Engineer: Here are the two starting sequences.
Target, an SprT-like domain-containing protein from Nostocales: MNLKTLQQSCQKWQQILKLMDWDVSVKVVSSEEIDDAEGLVTWDLGKKVADIKIAKPEEYSTDAMRPHNIEHTLVHELLHLHFAPFNVKAGLKATSQEQAINAIAEALVNLKKQR
Binder, a nanobody and the first current lead: DVQLVESGGGLVQAGGSLRVSCAASGRTSSIHAMGWFRQAPGKEREFVAAISLFSDRTYYADSVKGRFTISRDSAKNTVYLQMNSLKPEDTAVYYCAALLNRRGFDIDDPSWYDYWGQGTQVTVSS

The two are predicted to dock like this:
């Protein structure tokens, strides 16, 4: 997915997720920059500004159609913006929030694929 | 670890200009934003300006907007603060700070910044 297509997908998902009040930038970055994570969203809640960093797709080479799922990662990181006001940082609550976000992101991406 | 070194402070007359710079070294790939804060005697450290190393978005305190410009070089390891139309109330120690990648932050709250320089004195005389 090239940068322009990624930015367009981000804007479309912001509409679907009701996040149009956020100013979101998204780019592919090296996995080293985000400590080997698949993605990271960094936000300033007061200014409604967010930056989504997605690990380079080539780090998950895809001869076998098992690539880094950029769209799932994008939706996962966008969903964090809805939970930002709760300021959950650690513990069972953070683990539970992460699991819920991951499950919701998977469901939404799968439903889009079925259209 | 990240190390930050400020330079360029000094004495300048009111209405003058001064440029301070901040060089970052160490694990600089983890830095999301760099900012400038200042502290005058008897006052709390206050936000001056910041720049996102991801988006190049710039942020300014209302008191410096239009007079100060934050920028960075192409190497992404040095940040500059150009201070024009200086006033005596701009007199302070100016601190460079680095904000690492994290989910939530407030760009103008010093408690969110992970690394700090030792500061450089700026003195504006009338």
């Amino acid at each position: 997915m090239n940068l322009k297509t990624l930015q367009q997908s981000c804007q479309k998902w912001q509409q679907i997720l009701k996040l149009m009040d956020w100013d979101v930038s998204v780019k592919v970055v090296s996995s080293e920059e985000i400590d080997d994570a698949e993605g990271l969203v960094t936000w300033d809640l007061g200014k409604k500004v967010a930056d989504i960093k997605i690990a380079k797709p080539e780090e998950y080479s895809t001869d076998a159609m098992r690539p880094h799922n950029i769209e799932h990662t994008l939706v996962h990181e966008l969903l964090h913006l809805h939970f930002a006001p709760f300021n959950v940082k650690a513990g069972l609550k953070a683990t539970s929030q992460e699991q819920a976000i991951n499950a919701i992101a998977e469901a939404l991406v799968n439903l889009k694929k079925q259209r | 670890d990240v190390q930050l070194v400020e330079s360029g402070g000094g004495l300048v007359q009111a209405g003058g200009s001064l440029r301070v710079s901040c060089a970052a070294s160490g694990r600089t790939s983890s830095i999301h934003a760099m900012g400038w804060f200042r502290q005058a005697p008897g006052k709390e450290r206050e936000f001056v300006a910041a720049i996102s190393l991801f988006s190049d978005r710039t942020y300014y305190a209302d008191s410096v907007k239009g007079r100060f410009t934050i920028s960075r070089d192409s190497a992404k390891n040095t940040v500059y603060l150009q201070m024009n139309s200086l006033k005596p109330e701009d007199t302070a120690v100016y601190y460079c700070a680095a904000l690492l990648n994290r989910r939530g932050f407030d760009i103008d709250d010093p408690s969110w910044y992970d690394y700090w320089g030792q500061g450089t004195q700026v003195t504006v005389s009338s």
Which part of the target does the binder sit on, and what kind of evidence is this?

Analyst: Everything here, structures and outcomes alike, is computed; nothing was measured in an assay. Both chains are numbered sequentially from their first residue. The modelled site is mostly strand: target D23 to K27, L40 to D44 and V49 to K53, with helix residues such as E33, K47, H80 and E98 around it. It mixes acids, lysines and a few nonpolar patches. In the binder, CDR2 covers the first and last of those strands through F54 and R57, while CDR3 runs along the middle one. CDR1 adds R27 and H32.

Engineer: S30 is in CDR1, near the helix residue E33 of the target. What is S30→T likely to do to binding?

Analyst: Likely nothing; it is predicted to bind about as well, so the current lead stays as it is. S30 only grazes E33, and T30 does little more, brushing E32 and E33. Both side chains are small and carry a hydroxyl, which probably explains the lack of effect.

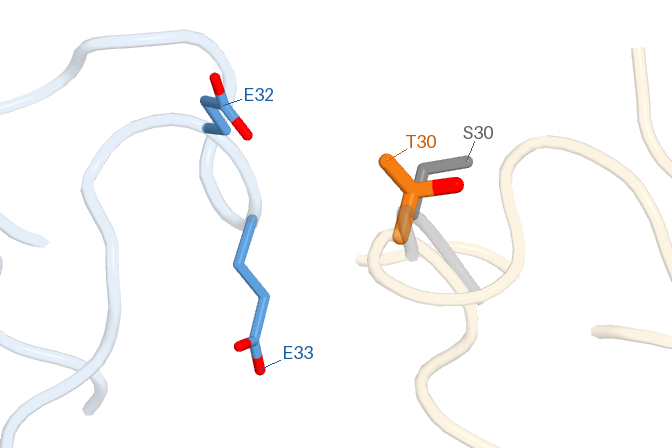
Close-up of S30→T beside target E32 and E33, with the old side chain gray, the new one orange and the target's residues blue. Only one of the repeated predictions is pictured each time, with dashes for its possible hydrogen bonds; the text counts only contacts that most of the models share.

Engineer: R103 is in CDR3, facing target W43 and H80. Claim: the R103→V candidate is a better binder than the current lead. Agree or disagree?

Analyst: Disagree; it is predicted to bind worse, and the change is dropped. R103 packs against W43 and H80, hydrogen-bonds to H80 and forms a salt bridge with E98. V103 keeps the backbone pairing with W43 and some packing there, but loses H80 and E98. Valine has no charge to offer an acid, a likely reason for the drop.

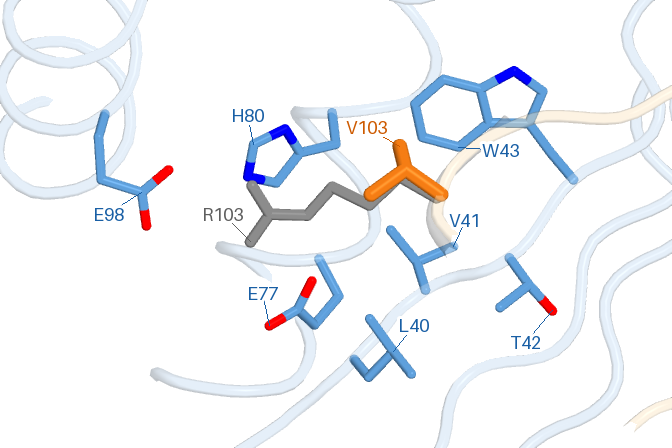
Close-up of R103→V, with target residues including W43, E77, H80 and E98.

Engineer: R57 is in CDR2, close to two target acids, D23 and D51. Would the R57→M candidate bind the target less well than the current lead?

Analyst: Yes, less well, according to the prediction, so R57 stays. The arginine makes salt bridges with D23 and D51, hydrogen-bonds to S25 and packs on V49. M57 keeps only the V49 packing. Methionine is uncharged, so it cannot pair with the acids, and that probably costs more than the remaining nonpolar contact is worth.

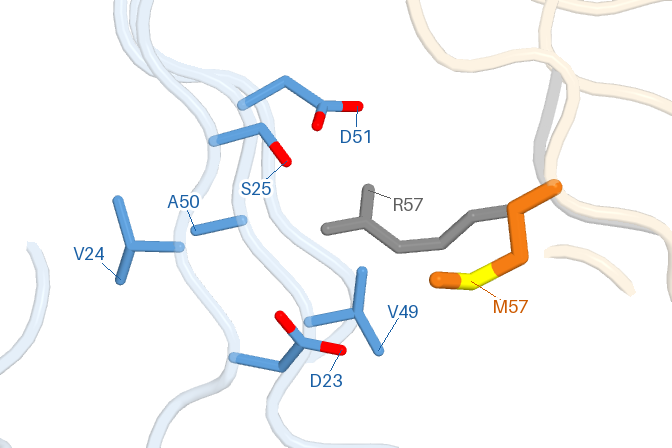
Close-up of R57→M, with target residues including D23, S25, V49 and D51.

Engineer: N101 is in CDR3, between target E33, L40 and K53. With N101→Q, is binding to the target tightened or loosened?

Analyst: Tightened, by the look of the prediction, and this candidate becomes the current lead. Q101 keeps the hydrogen bonds to the backbone of E33 and to K53, along with the packing on L40, but no longer packs on K53. Elsewhere, R27 loses its salt bridge with D35 and H32 its hydrogen bond to K53. The contacts therefore don't explain the gain. Glutamine has the same amide on a longer chain, which may simply suit this spot better.

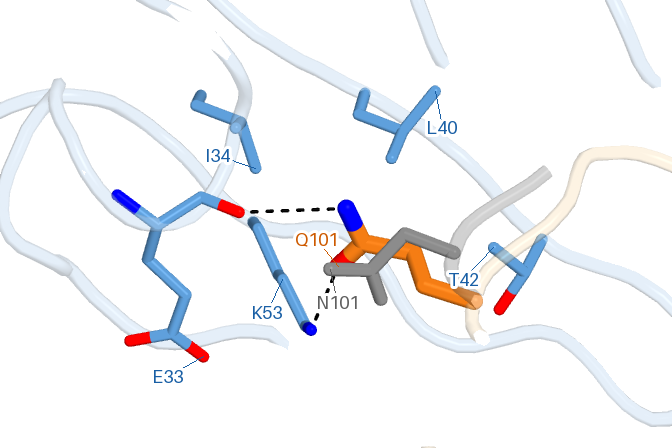
Close-up of N101→Q, with target residues including E33, L40 and K53.

Engineer: Y59 is in CDR2, lying against target K47. Explain how Y59→A changes binding to the target.

Analyst: It erodes predicted binding badly, and the current lead keeps Y59. The tyrosine packs on K47, whereas A59 only just reaches it. Alanine has no ring to cover the lysine, and losing that surface is the likely cause.

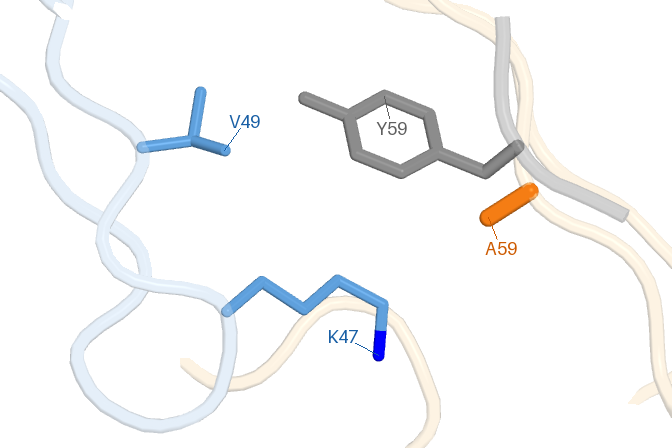
Close-up of Y59→A, with target K47 and V49.

Engineer: D108 is in CDR3, also near K47. What is D108→Y likely to do to binding?

Analyst: Likely diminish it, and by a lot, so the change is not kept. D108 forms a salt bridge with K47. For Y108 the model settles on no reliable arrangement, so there are no new contacts to read. Swapping a small acid for a bulky, uncharged ring may be what upsets the fit, but that is only a guess.

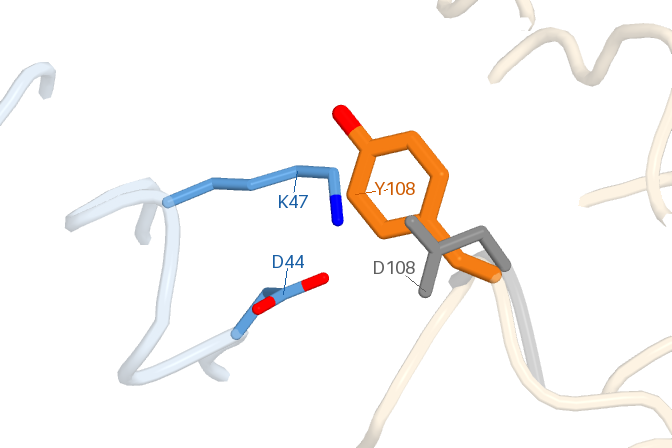
Close-up of D108→Y, the variant laid onto the earlier design's pose, with target D44 and K47.

Engineer: F54 is in CDR2, over target K27, D51 and K53. Claim: the F54→G candidate is a better binder than the current lead. Agree or disagree?

Analyst: Disagree; it is predicted to bind far worse, and F54 is retained. The phenylalanine packs on S25, V26, K27, D51 and K53, and its backbone hydrogen-bonds to K27. G54 leaves only a slight touch on K27. S52 and S55 gain hydrogen bonds to D51, while H32 loses its own. Those polar gains evidently don't make up for the missing ring, which glycine cannot replace.

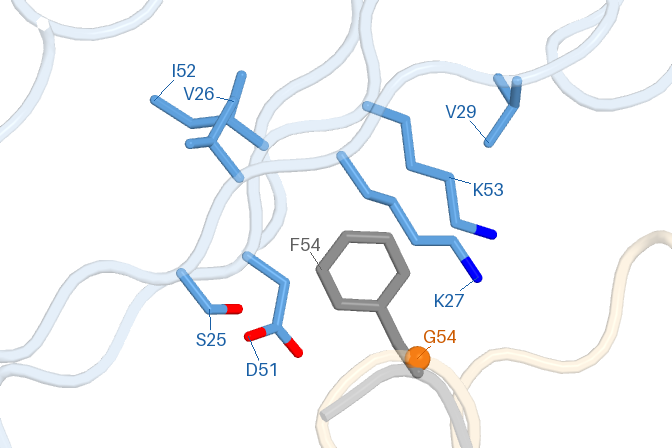
Close-up of F54→G, with target residues including S25, K27, D51 and K53.

Engineer: F105 is in CDR3, against target T42, W43 and D44. Would the F105→Y candidate bind the target less well than the current lead?

Analyst: No, it is predicted to bind better, and it becomes the current lead, now carrying Q101 and Y105. Both rings pack on T42, W43 and D44, and the backbone pairing with W43 is unchanged. The listed contacts are the same, so they don't account for the gain. The added hydroxyl may suit these partly polar surroundings.

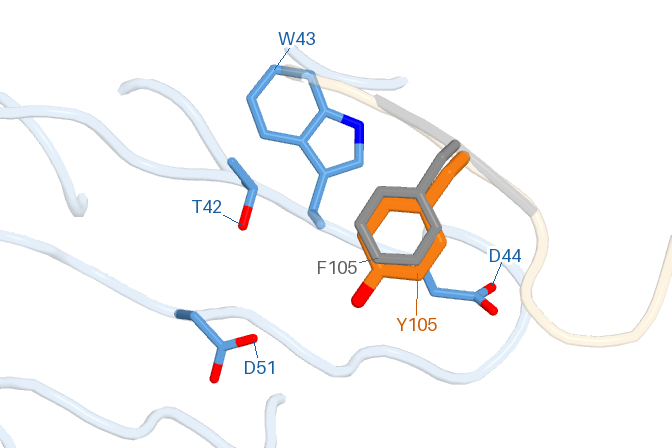
Close-up of F105→Y, with target residues including T42, W43 and D44.

Engineer: G104 is the neighbor of that tyrosine in CDR3, near target W43. With G104→V, is binding to the target tightened or loosened?

Analyst: Seemingly neither; the prediction puts it level with the current lead, which keeps G104. The glycine hardly meets W43, while V104 packs on it. An extra nonpolar contact looks attractive on paper, yet it brings no predicted benefit, and the contacts don't say why.

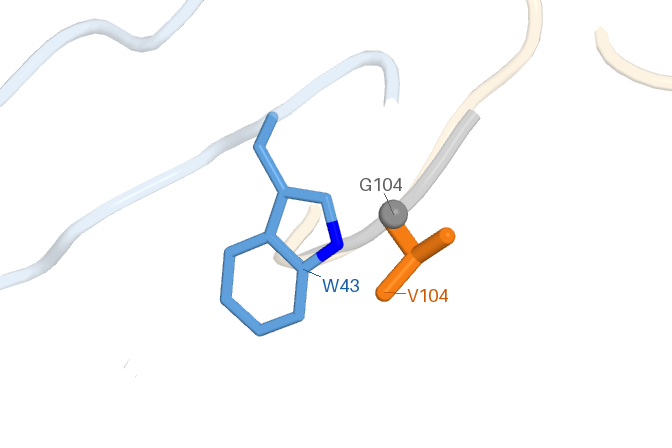
Close-up of G104→V, with target W43.

Engineer: Back to Y59 and target K47. Explain how Y59→F changes binding to the target.

Analyst: It leaves predicted binding much as it is, and Y59 remains in the current lead. F59 still packs on K47 and also reaches V49. Since alanine here was heavily penalized and phenylalanine is not, the aromatic ring seems to matter and the hydroxyl seems dispensable.

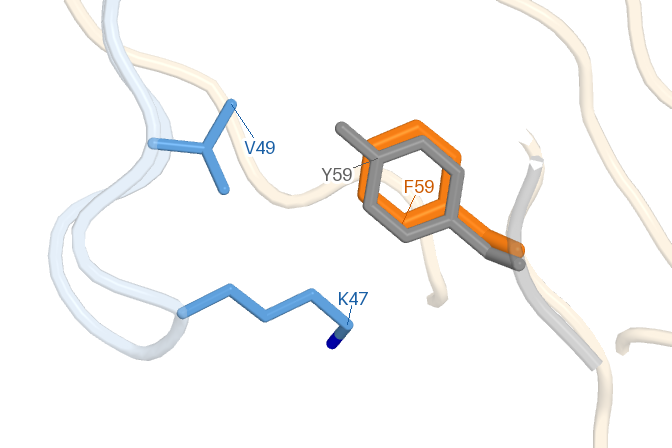
Close-up of Y59→F, with target K47 and V49.

Engineer: And R57 again, by D23 and D51. What is R57→G likely to do to binding?

Analyst: Likely diminish it, so the arginine stays. Its salt bridges with D23 and D51, its hydrogen bond to S25 and its packing on V49 all go, and G57 makes no lasting contact with the target. Having no side chain, glycine can supply neither charge nor packing, which fits the predicted loss.

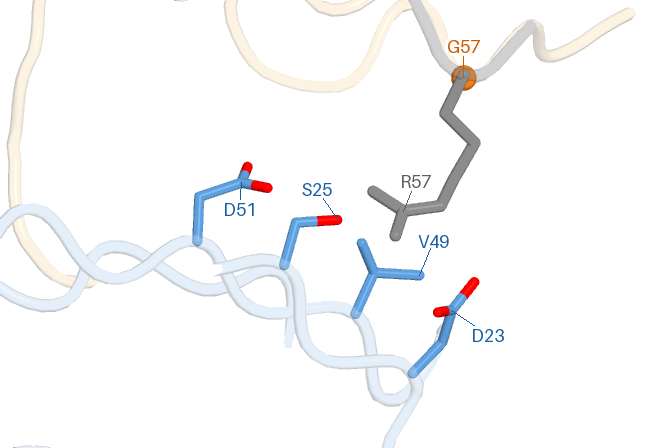
Close-up of R57→G, with target D23, S25, V49 and D51.

Engineer: D108 and its salt bridge with K47 once more. Claim: the D108→S candidate is a better binder than the current lead. Agree or disagree?

Analyst: Disagree; it is predicted to be about equal, and D108 is kept. S108 replaces the salt bridge with a hydrogen bond to K47. That suggests a full negative charge is not essential here, provided a small polar group still meets the lysine.

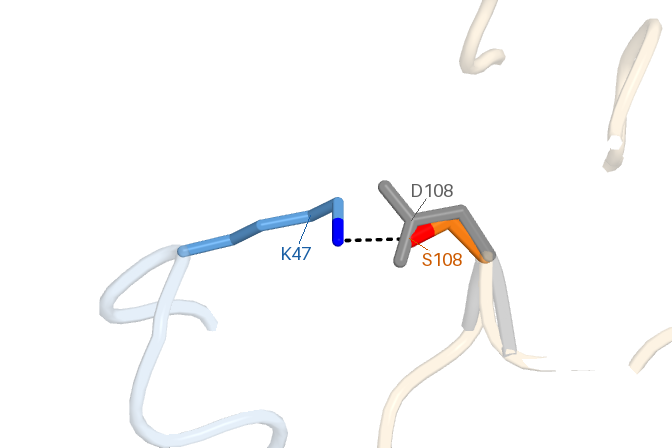
Close-up of D108→S, with target K47.

Engineer: S55 is in CDR2, next to F54 and near target S25 and D51. Would the S55→L candidate bind the target less well than the current lead?

Analyst: Yes, less well, by prediction, and the change is dropped. S55 makes only slight contact with S25 and D51; L55 keeps just a trace of S25. F54 picks up packing on I52, which doesn't rescue the candidate. The contact changes are too small to explain the result, though a greasy side chain may sit poorly beside polar residues.

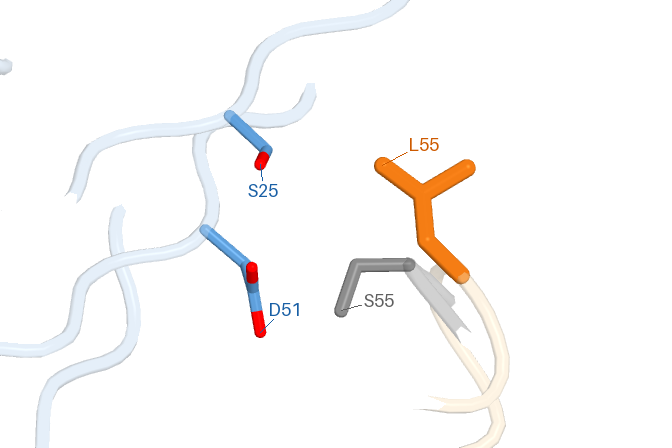
Close-up of S55→L, with target S25 and D51.

Engineer: With R57→E, is binding to the target tightened or loosened?

Analyst: Loosened, by the look of the prediction, so R57 holds its place. The arginine's salt bridges with D23 and D51 disappear, as do its contacts with S25 and V49, and E57 sits close to D23 with the same negative charge. Repulsion between the two is a likely contributor. The binder's D106 also loses a salt bridge with K47.

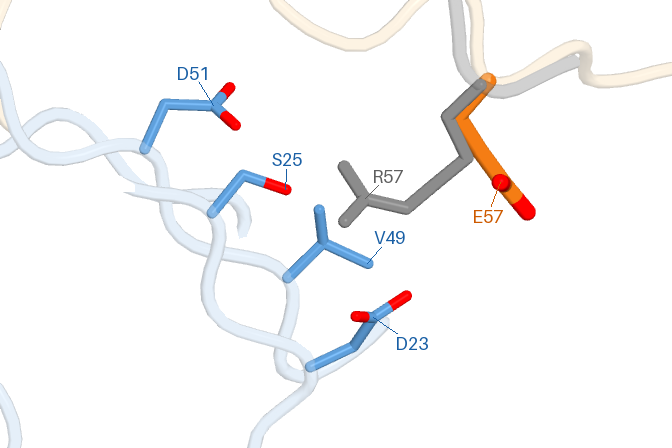
Close-up of R57→E, with target D23, S25, V49 and D51.

Engineer: H32 is in CDR1, near target D51 and K53. Explain how H32→D changes binding to the target.

Analyst: It boosts predicted binding, and it becomes the current lead, alongside Q101 and Y105. H32 packs on D51 and hydrogen-bonds to it. D32 gives that up and forms a salt bridge with K53 instead. Pairing an acid with the lysine probably accounts for the gain.

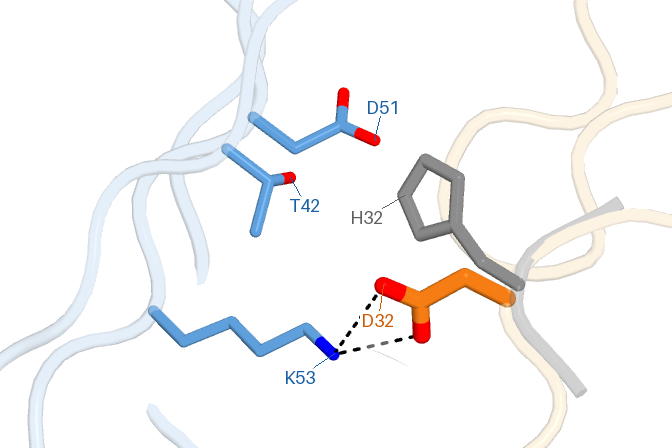
Close-up of H32→D, with target T42, D51 and K53.

Engineer: What is D108→A likely to do to binding?

Analyst: Likely diminish it, and severely, so D108 stays. A108 packs on D44 and loses K47, and the whole binder shifts. Q101 then packs on I34, R103 hydrogen-bonds to the backbone of G39 and Y105 hydrogen-bonds to T42. In exchange, F54 loses S25, Y59 loses K47 and R103 loses its backbone pairing with W43. Alanine has no polar group for the lysine, which may be why the old placement isn't held.

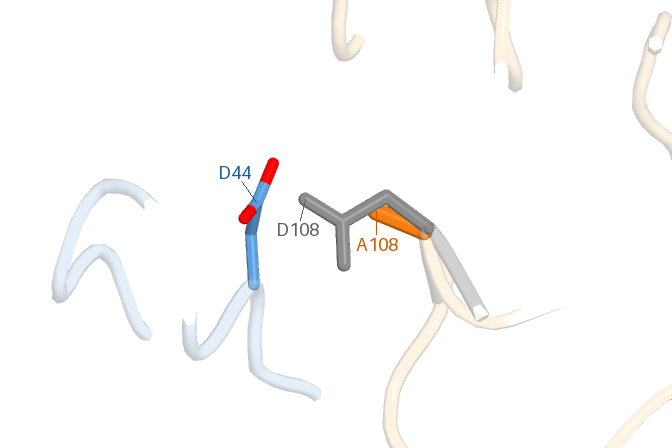
Close-up of D108→A, the old binder laid onto the new pose, with target D44.

Engineer: Claim: the F54→Y candidate is a better binder than the current lead. Agree or disagree?

Analyst: Disagree; it is predicted to bind far worse, and F54 is kept. The phenylalanine packs on S25, K27, D51 and K53, with a backbone hydrogen bond to K27. Y54 packs only on K27 and K53, and the backbone bond is gone. The extra hydroxyl seems poorly tolerated here, even though the ring remains.

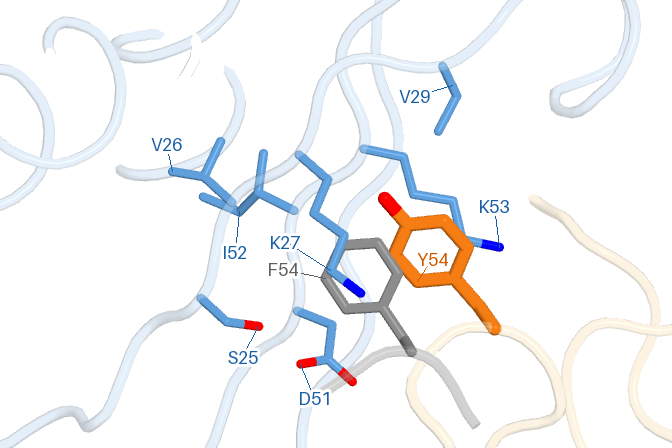
Close-up of F54→Y, with target residues including S25, K27, D51 and K53.

Engineer: Which design stands as the overall best, then?

Analyst: The one combining N101→Q, F105→Y and H32→D. It is predicted to bind far better than the starting design.
Final binder: DVQLVESGGGLVQAGGSLRVSCAASGRTSSIDAMGWFRQAPGKEREFVAAISLFSDRTYYADSVKGRFTISRDSAKNTVYLQMNSLKPEDTAVYYCAALLQRRGYDIDDPSWYDYWGQGTQVTVSS

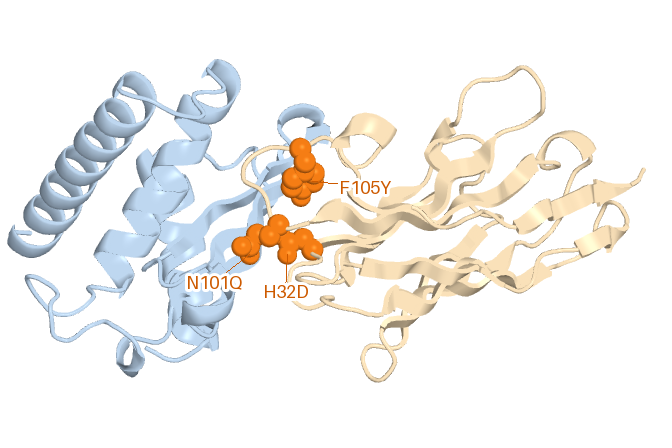
The whole final complex, target pale blue and binder pale orange, with the side chains that differ from the start shown as orange spheres.

Engineer: What does this target want from a binder?

Analyst: The predictions favor matching charge and ring to each patch. Position 57 wants arginine for D23 and D51; a nonpolar, absent or acidic side chain is disfavored there. Position 54 wants phenylalanine specifically, since both glycine and tyrosine cost a great deal. Position 59 wants an aromatic ring over K47, with or without a hydroxyl. Position 108 wants a small polar or acidic group for K47, not alanine or tyrosine.

At 103, arginine is favored over valine, near H80 and the acids E77 and E98. At 32, an acid facing K53 is favored over histidine. Glutamine at 101 and tyrosine at 105 are also favored, though the contacts leave the reasons open. Positions 30 and 104 look tolerant of the one change tried at each, while leucine at 55 is best avoided. More contact alone is no guide: valine at 104 adds packing without predicted benefit, and glutamine at 101 gains despite contacts lost.